The target is single-stranded DNA-binding protein from Actinomycetes, possibly just one domain of it, and the binder is an antibody Fv. Residue numbers run sequentially along each chain, so they won't match the usual antibody schemes.

Target sequence: MPTEALEREPGTSGQDDRLRSRNEVVLVGRVSSEPETRELPSGDLLVSWRVVVDRPPPRRLPEGRKPPTIDTVDCVAWSAGVRRTARGLSVGDVVAVEGALRRRFWRGGTGMQSRTEVEVESMRRLRRAAAG

Starting binder, heavy and light variable domains: VH: DVQLQESGPSLVKPSQTLSLTCSVTGDSVTSERWSWIRKFPGNRLEYMGYVDFDGDPSYNPSLKSRISITRDTSKNQYYLDLNSVTTEDTATYYCANELLEYWGQGTLVTVSA VL: DIVLTQSPATLSVTPGNSVSLSCRASQSVLLWFHWYQQKSHESPRLLIKFRSMLASGIPSRFSGSGSGTDFTLSINSVETEDFGMYFCQQSVTDNWTFGGGTKLEIK

In silico complex, binder last:
């Protein structure tokens, strides 16, 4: 009686699942710019800000110029909930962020421009910046 | 170093209000969310609620009708009030920060006639 | 409410062997998933935050993995100091919930 087996189960195409695309970013870092709200011509809202993440010390110190000690990451929020959280951030706040890398294109004064940013799906302030 | 210390009664009678204080040193009660957690006999942990950066509370819905979490920034303390307790509220009560990295030592509160 | 189901309830192990503890969430918790240890007569101690970040001061024999709804705490080469209770916890919503715990005991 193969009723339950409609001959299909979750994962019957396991090879497709094995090669399924993934794009996940998790960051914990400090807010380094004041959040900026923008409204697009479509009426859609977004909020942009920047997060600084420390790099681990290098294995060996190269001669000459010191290597970078941080990365700065551009973040963007489209959903109302994440935008509301982002608008409340101050420079120096510690945040945890989960999202995906997105490459955004636009036409600049000298041609097509692009940048890669984290489209934030979930975020929370972990610590408020100290006064002063 | 951040340290948290619970204080309050160890014995409370049914129908009374359980009131506890958490004293925080080494950090400000305005810098993080600060929580109350309890552990029942039998090793079950229950999140009770927190007070946030602005002093606004958030509560476990199962306790919402009888819980209050407040703070005093000048004393660097935050508080738990649990009204109308029963013997089922007997537990070890802990204060902790949001990531639960820093915990108080815990205080056993027994609710008994 | 998000329910976290830990298994097994009790795990007996000989020191030096490795173990894995399981926690399943009733819905996705994204990165907001954490692991704690509690030994007798002690406060809980954070082991793993944000699914896989080792907390400060925790030995590297502990590791966390998983995503979505299925999560694992691994302890490589269990030491006698590791026996006790282990709890998973989610904080994706304001109503944080804990799993029922797994007791790790000497075989």
């Amino acid at each position: 009686m193969p009723t339950e087996a409609l001959e299909r189960e979750p994962g019957t195409s396991g090879q497709d699942d094995r090669l399924r695309s993934r794009n996940e970013v998790v960051l914990v870092g400090r807010v380094s710019s004041e959040p900026e709200t923008r409204e697009l011509p479509s009426g859609d809202l977004l909020v942009s800000w920047r997060v600084v993440v420390d790099r681990p010390p290098p294995r060996r110190l190269p001669e000459g110029r010191k290597p970078p000690t941080i990365d700065t990451v551009d973040c963007v929020a489209w959903s109302a909930g994440v935008r509301r959280t982002a608008r409340g951030l101050s420079v120096g706040d510690v945040v945890a962020v989960e999202g995906a890398l997105r490459r955004r294109f636009w036409r600049g004064g000298t041609g097509m421009q692009s940048r890669t940013e984290v489209e934030v799906e979930s975020m929370r302030r972990l610590r408020r910046a100290a006064a002063g | 170093d951040v340290q948290l210390q619970e204080s309050g009664p160890s014995l409370v009678k049914p129908s009374q209000t359980l009131s506890l204080t958490c004293s925080v040193t080494g950090d400000s009660v305005t810098s993080e969310r600060w929580s109350w957690i309890r552990k029942f006999p039998g090793n079950r942990l229950e999140y009770m609620g927190y007070v946030d950066f602005d002093g606004d509370p958030s509560y476990n819905p199962s306790l919402k009708s009888r819980i209050s979490i407040t703070r005093d920034t000048s004393k660097n303390q935050y508080y738990l009030d649990l009204n109308s307790v029963t013997t089922e509220d007997t537990a070890t009560y802990y204060c902790a920060n949001e990531l639960l990295e820093y915990w108080g030592q815990g205080t056993l509160v027994t609710v008994s006639a | 409410d998000i329910v976290l189901t830990q298994s097994p309830a009790t795990l007996s192990v000989t020191p030096g062997n490795s173990v894995s503890l399981s926690c399943r969430a009733s819905q996705s918790v994204l990165l907001w998933f954490h692991w704690y240890q509690q030994k007798s007569h002690e406060s809980p101690r954070l082991l793993i935050k944000f699914r896989s970040m080792l907390a400060s001061g925790i030995p590297s024999r502990f590791s966390g993995s998983g995503s979505g709804t299925d999560f694992t705490l691994s302890i490589n080469s269990v030491e006698t100091e590791d026996f006790g209770m282990y709890f998973c916890q989610q904080s994706v919503t304001d109503n944080w919930t804990f799993g029922g715990g797994t007791k790790l005991e000497i075989k």

Structures and effects on binding alike come from computation, the latter from a score of the modelled interface, and nothing here was measured in the lab.

The first variant changed heavy phenylalanine 53 to leucine and light valine 92 to isoleucine. Together these edits likely made a much looser binder than the starting design, which stayed as the current lead. Heavy Phe53, in CDR-H2, had covered target Arg125, Leu126, Arg127 and Arg128, with its backbone hydrogen-bonded to Arg128. Light Val92, in CDR-L3, only grazed Arg124. The new model was too uncertain to read contacts from. Losing a broad aromatic ring may have hurt, but the pair can't be separated.

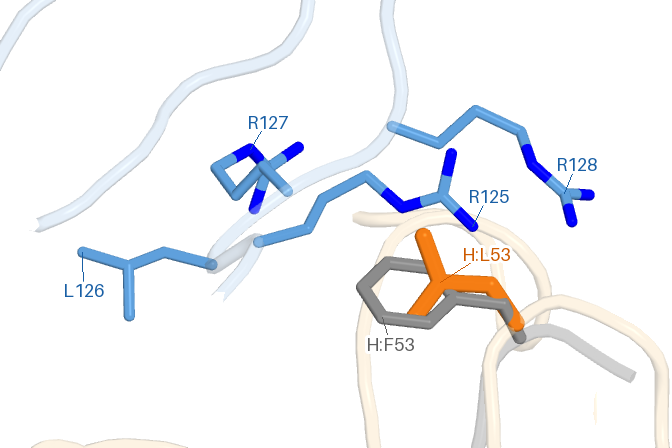
Heavy phenylalanine 53 to leucine, with target Arg125, Leu126, Arg127 and Arg128; the old side chain is gray, the new one orange and the target blue. Here and below, any dashes link polar atoms that lie close in one sampled model; some don't hold up in repeat predictions, and the text doesn't count them.

Next came two CDR-L3 edits, light serine 91 to isoleucine and light threonine 93 to aspartate. They yielded a binder predicted to grip the target about as firmly as the current lead, which was kept. Light Ser91 had hydrogen-bonded to target Arg124 through both backbone and side chain, and Ile91 held nothing steadily. Asp93 came only slightly near Arg124, where Thr93 had made no lasting contact. Light Trp96 now rested on Arg124, which may have made up for some of the loss.

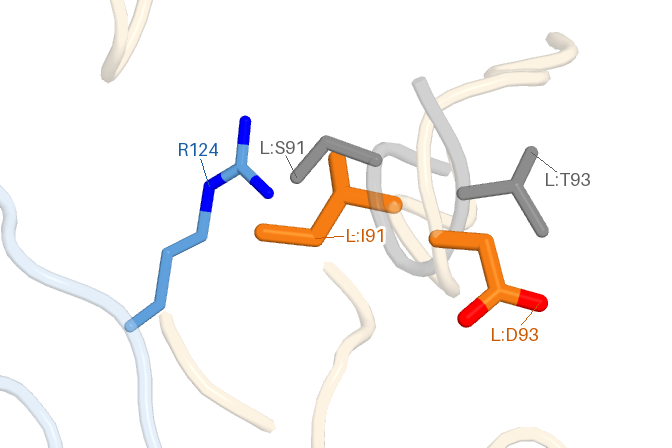
Light serine 91 to isoleucine and light threonine 93 to aspartate, near target Arg124.

The third variant carried heavy glutamate 32 to methionine and heavy arginine 33 to glycine, both in CDR-H1. With them, the binder appeared to bind the target less tightly in the model, so the current lead stood. Glu32 had formed a salt bridge with target Arg127; Met32 merely brushed Arg127 and Leu126. Arg33 had lain along Arg124 despite the like charges, and its side chain had hydrogen-bonded to the backbone of Arg125. Gly33 did neither. Heavy Asp52 and Asp54 picked up salt bridges with Arg125, which evidently didn't compensate. An uncharged side chain cannot replace glutamate's attraction to arginine, a likely part of the cost.

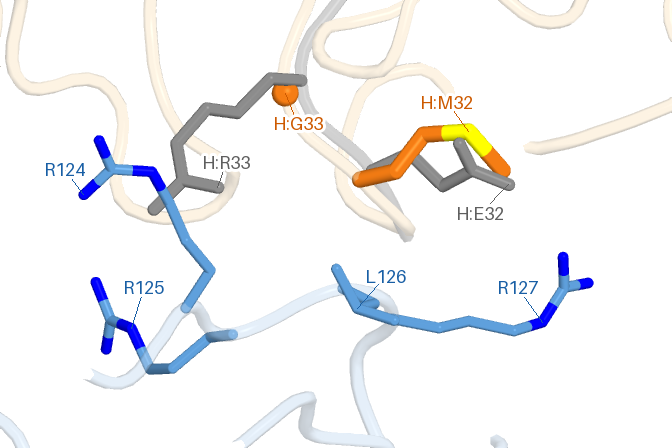
Heavy glutamate 32 to methionine and heavy arginine 33 to glycine, with target Arg124, Arg125, Leu126 and Arg127.

The binder was then changed by a single edit, heavy threonine 30 to valine, also in CDR-H1. What followed for predicted binding was no net effect, and the current lead was unchanged. Both side chains touched target Arg128 only lightly. They are also close in size, so swapping a hydroxyl for a methyl probably had little to act on here.

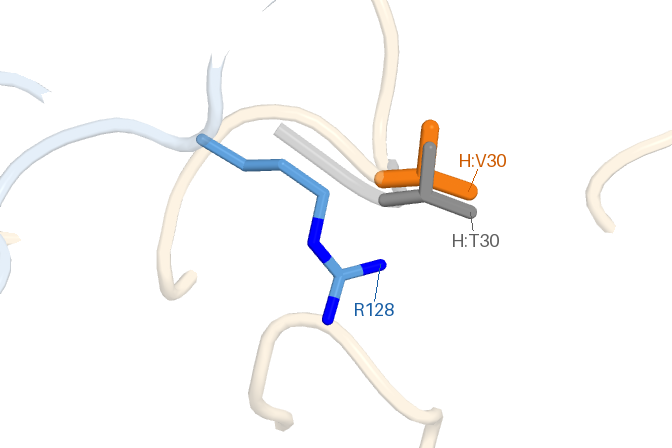
Heavy threonine 30 to valine, near target Arg128.

Heavy aspartate 54 to tyrosine was paired with light tryptophan 32 to tyrosine. This likely made the binder looser than the current lead, which was retained. Asp54, in CDR-H2, had a salt bridge with target Arg128, while Tyr54 made only faint contact with Arg125 and Arg128. Light Trp32, in CDR-L1, had spread over Ala96, Ser122, Met123 and Arg124 and hydrogen-bonded to Ser122. Tyr32 kept that hydrogen bond and its contact with Arg124 but lost Ala96 and Met123. Tyrosine's smaller ring could account for that lost coverage, though either edit might have driven the result.

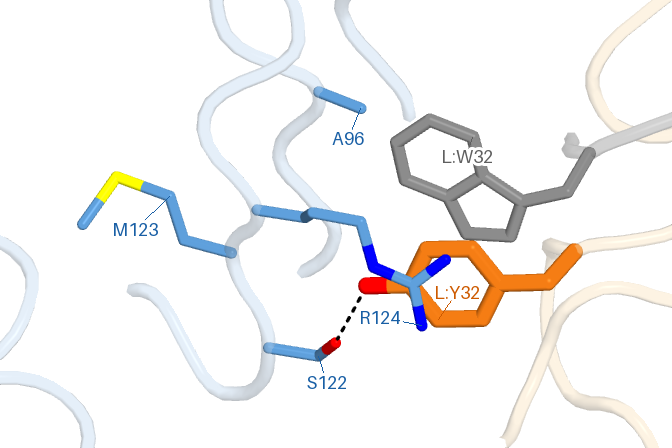
Light tryptophan 32 to tyrosine, with target Ala96, Ser122, Met123 and Arg124.

Another variant combined heavy serine 31 to leucine with light leucine 30 to glycine. It yielded a binder predicted to grip the target more firmly, and it became the current lead. In CDR-H1, Ser31 had offered only a backbone-to-backbone hydrogen bond with target Arg128. Leu31 kept that bond and added side-chain contact with Arg127, Arg128 and Ala130. In CDR-L1, Leu30 had skimmed Glu98, Glu121 and Ser122, and Gly30 barely reached Glu98. The larger greasy side chain at heavy 31 is the likelier source of the gain, but the two edits were never tested apart.

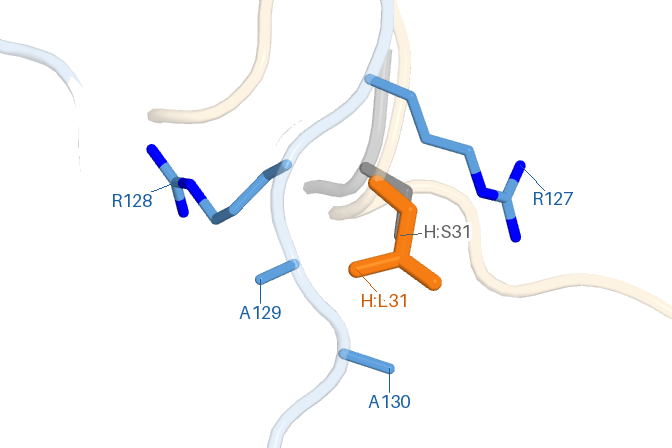
Heavy serine 31 to leucine, with target Arg127, Arg128, Ala129 and Ala130.

With heavy aspartate 54 to threonine and light aspartate 94 to asparagine, the binder appeared, in the prediction, to bind about as tightly as the current lead, which was not replaced. Thr54 gave up the salt bridge with target Arg128 and kept just a slight touch. Light Asp94, in CDR-L3, had been at the fringe of Arg124, and Asn94 had no lasting contact. Two negative charges near arginines were removed at little predicted cost, which suggests that neither was essential.

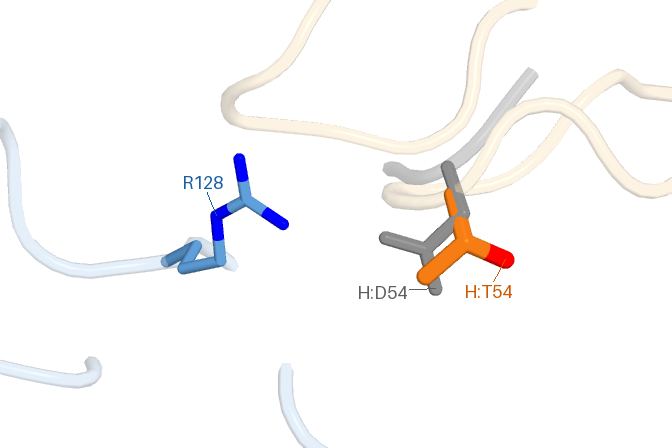
Heavy aspartate 54 to threonine, near target Arg128.

The light chain was then changed by phenylalanine 50 to leucine and tryptophan 96 to glutamine. Again the expected result for binding was no net effect, so the current lead carried on. Phe50, in CDR-L2, had covered target Val28, Ala96 and Leu126; Leu50 made only marginal contact with Val28 and Ala96. At position 96, in CDR-L3, both side chains just reached Arg124. The backbone hydrogen bond from light Ser91 to Arg124 was lost too. The contacts would suggest a loss, and they don't explain why none was predicted.

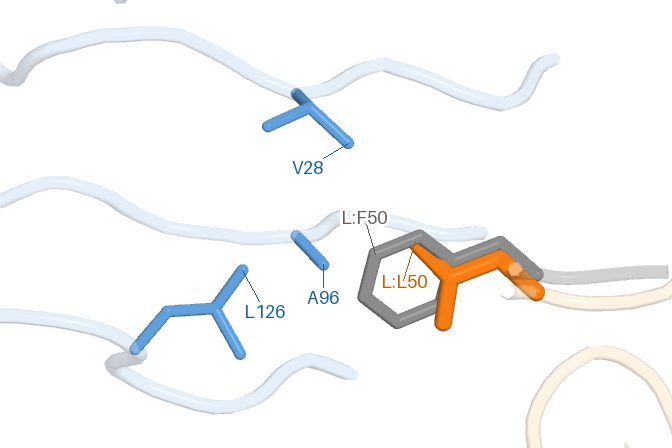
Light phenylalanine 50 to leucine, with target Val28, Ala96 and Leu126.

Heavy aspartate 54 to glutamate and light tryptophan 32 to methionine came next. The pair likely made the binder neither tighter nor looser than the current lead, which held its place. Glu54 preserved the salt bridge with target Arg128, as expected for the same charge on a longer side chain. Light Met32 gave up Ala96, Ser122 and Met123, but stayed against Arg124 and added Leu126. Light Leu31 also moved onto Ala96, perhaps offsetting part of the lost tryptophan surface.

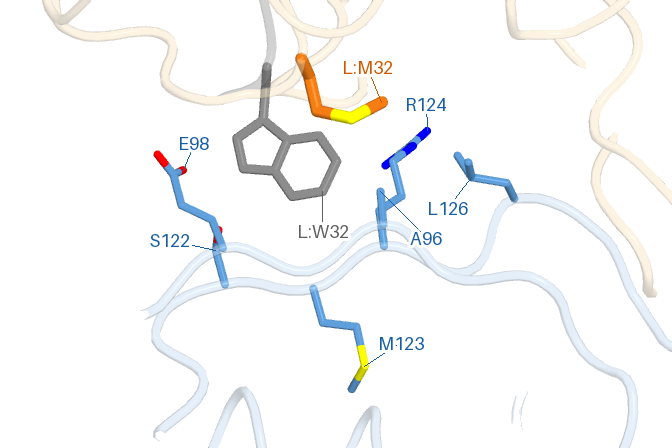
Light tryptophan 32 to methionine, with target Ala96, Glu98, Ser122, Met123, Arg124 and Leu126.

The following variant changed heavy leucine 31 to aspartate and heavy arginine 33 to tyrosine. It yielded a binder predicted to grip the target far less firmly, and the current lead remained. Asp31 kept the backbone pairing with target Arg128 but lost the side-chain contact with Arg127, Arg128 and Ala130. Tyr33 only skimmed Arg125, without Arg33's hydrogen bond or its contact with Arg124. An acid among arginines looks sensible on charge alone, yet it formed no salt bridge here. The blame can't be divided between the two edits.

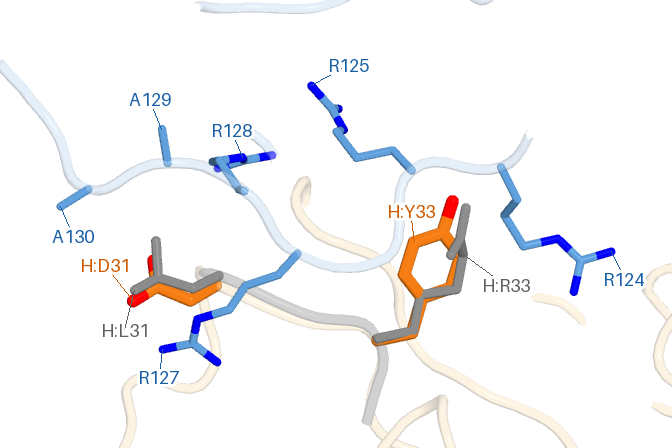
Heavy leucine 31 to aspartate and heavy arginine 33 to tyrosine, with target Arg124, Arg125, Arg127, Arg128, Ala129 and Ala130.

With heavy glutamate 98 to glycine, made alone in CDR-H3, the binder appeared to bind the target more tightly by prediction, and this variant became the current lead. Glu98 had bridged to target Arg124 in the starting design, but in the lead it was only grazing Arg124 and Leu126. Gly98 made no steady contact at all. That shows how little was given up, but the contacts don't show where the gain came from.

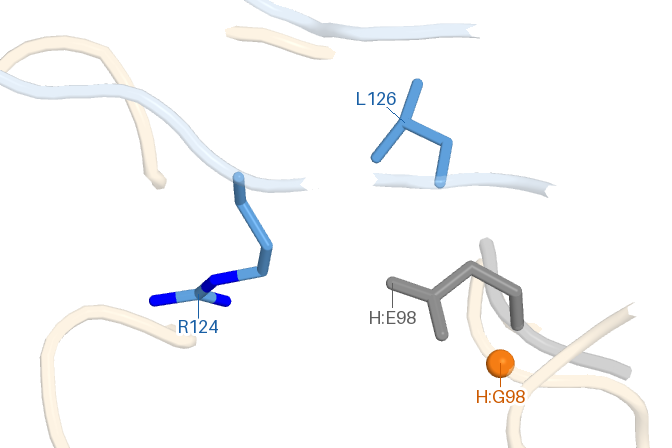
Heavy glutamate 98 to glycine, near target Arg124 and Leu126.

The binder was next changed by heavy glutamate 32 to histidine and light methionine 53 to tryptophan. What followed was a large predicted impairment, leaving the current lead in place. His32 still lay against target Arg127 but had lost the salt bridge. Light Trp53, in CDR-L2, reached Val26 and Leu27 as well as the Val28 that Met53 had touched. Heavy Arg33 lost its contacts with Arg124 and Arg125. Losing glutamate's negative charge beside an arginine is a plausible cause, though the bulky tryptophan may share it.

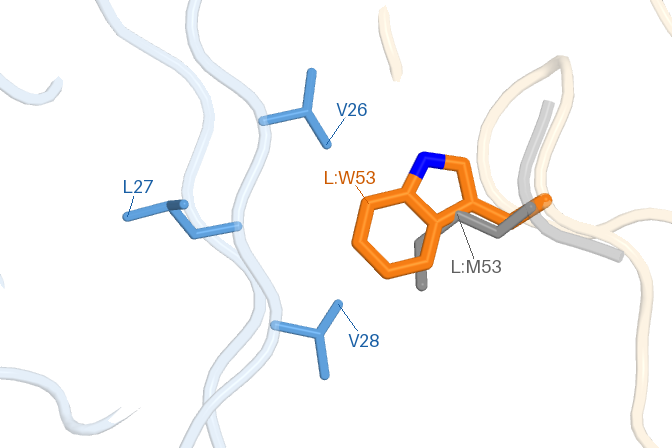
Light methionine 53 to tryptophan, with target Val26, Leu27 and Val28.

Light leucine 31 to isoleucine and light valine 92 to phenylalanine were made together. They likely gave a tighter binder than the current lead, and they were carried forward. Ile31, in CDR-L1, stayed against target Val26 and Glu98 but lost Leu31's backbone hydrogen bond to Glu98. Phe92 kept the backbone hydrogen bond to Arg124 that Val92 had in the lead. Light Arg51 lost its salt bridge with Glu98 and came near the like-charged Arg22. None of these changes accounts for the improvement, and the pair leaves its source open.

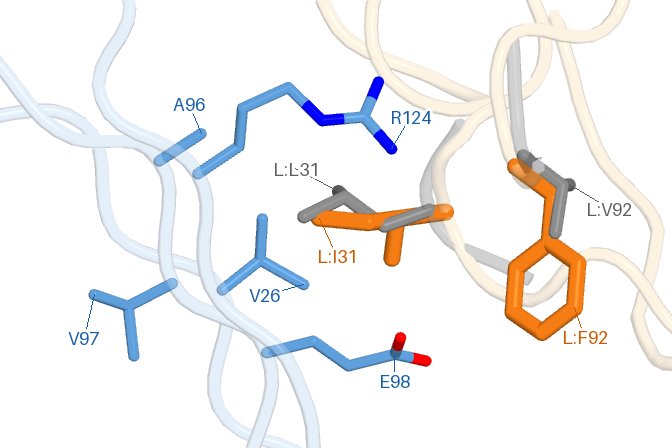
Light leucine 31 to isoleucine and light valine 92 to phenylalanine, with target Val26, Ala96, Val97, Glu98 and Arg124.

The last variant made one edit, light isoleucine 31 to asparagine. It yielded a binder predicted to grip the target less firmly, so the current lead stayed. Asn31 still touched target Val26 and Glu98, and it even gained hydrogen bonds to Glu98 through its backbone and side chain. Heavy Glu32 lost its packing against Arg127, and light Ser91 lost its side-chain hydrogen bond to Arg124. A polar side chain is probably a poorer partner for Val26, and the extra hydrogen bonds didn't make up the difference.

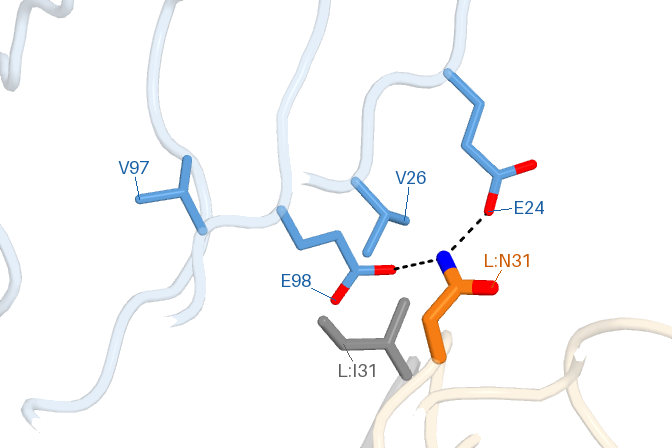
Light isoleucine 31 to asparagine, with target Glu24, Val26, Val97 and Glu98.

The best design overall was therefore the lead from the variant before that one. It carries heavy Leu31 and Gly98 and light Gly30, Ile31 and Phe92, and it is predicted to bind far better than the starting design.

Final binder, heavy and light variable domains: VH: DVQLQESGPSLVKPSQTLSLTCSVTGDSVTLERWSWIRKFPGNRLEYMGYVDFDGDPSYNPSLKSRISITRDTSKNQYYLDLNSVTTEDTATYYCANGLLEYWGQGTLVTVSA VL: DIVLTQSPATLSVTPGNSVSLSCRASQSVGIWFHWYQQKSHESPRLLIKFRSMLASGIPSRFSGSGSGTDFTLSINSVETEDFGMYFCQQSFTDNWTFGGGTKLEIK

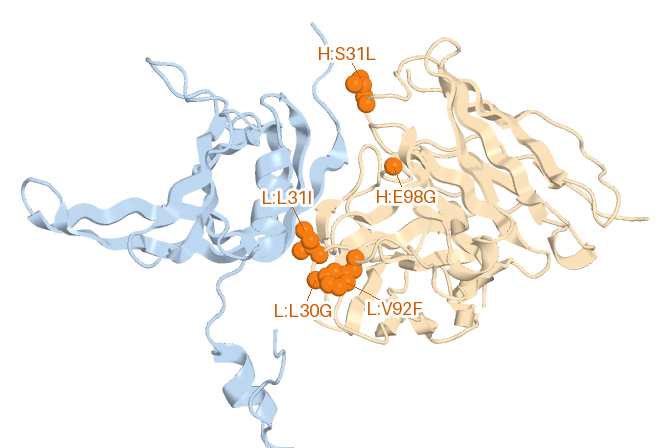
The whole final complex, with the target pale blue, the binder pale orange and the side chains that differ from the start as orange spheres.

So what does this target want? The predictions favor a heavy chain that suits its arginine-rich stretch, Arg124 to Arg128, with both charge and greasy surface. At heavy 31 they favor leucine over serine or aspartate, though each comparison came with a second edit. Keep glutamate at heavy 32 and arginine at heavy 33: two replacements at each did worse, always in pairs. Phenylalanine at heavy 53 also looks worth keeping, on one paired test. More acid isn't automatically better. Glycine beat glutamate at heavy 98 in a clean test, and threonine in place of Asp54 cost little in its pair.

On the light chain, position 31 wants a greasy side chain facing Val26 and Glu98. Asparagine was worse on its own, despite more hydrogen bonds. Light 32 favors a large side chain, but tryptophan isn't strictly required, since methionine held up in its pair while tyrosine's pair did not. Phenylalanine at light 92 is promising but unproven alone, and tryptophan at light 53 is a risk. Heavy 30 tolerated valine, and light 50 and 91 tolerated greasy replacements in pairs, so those look like places with room to vary. Above all, don't just count contacts: several variants lost some without any predicted penalty.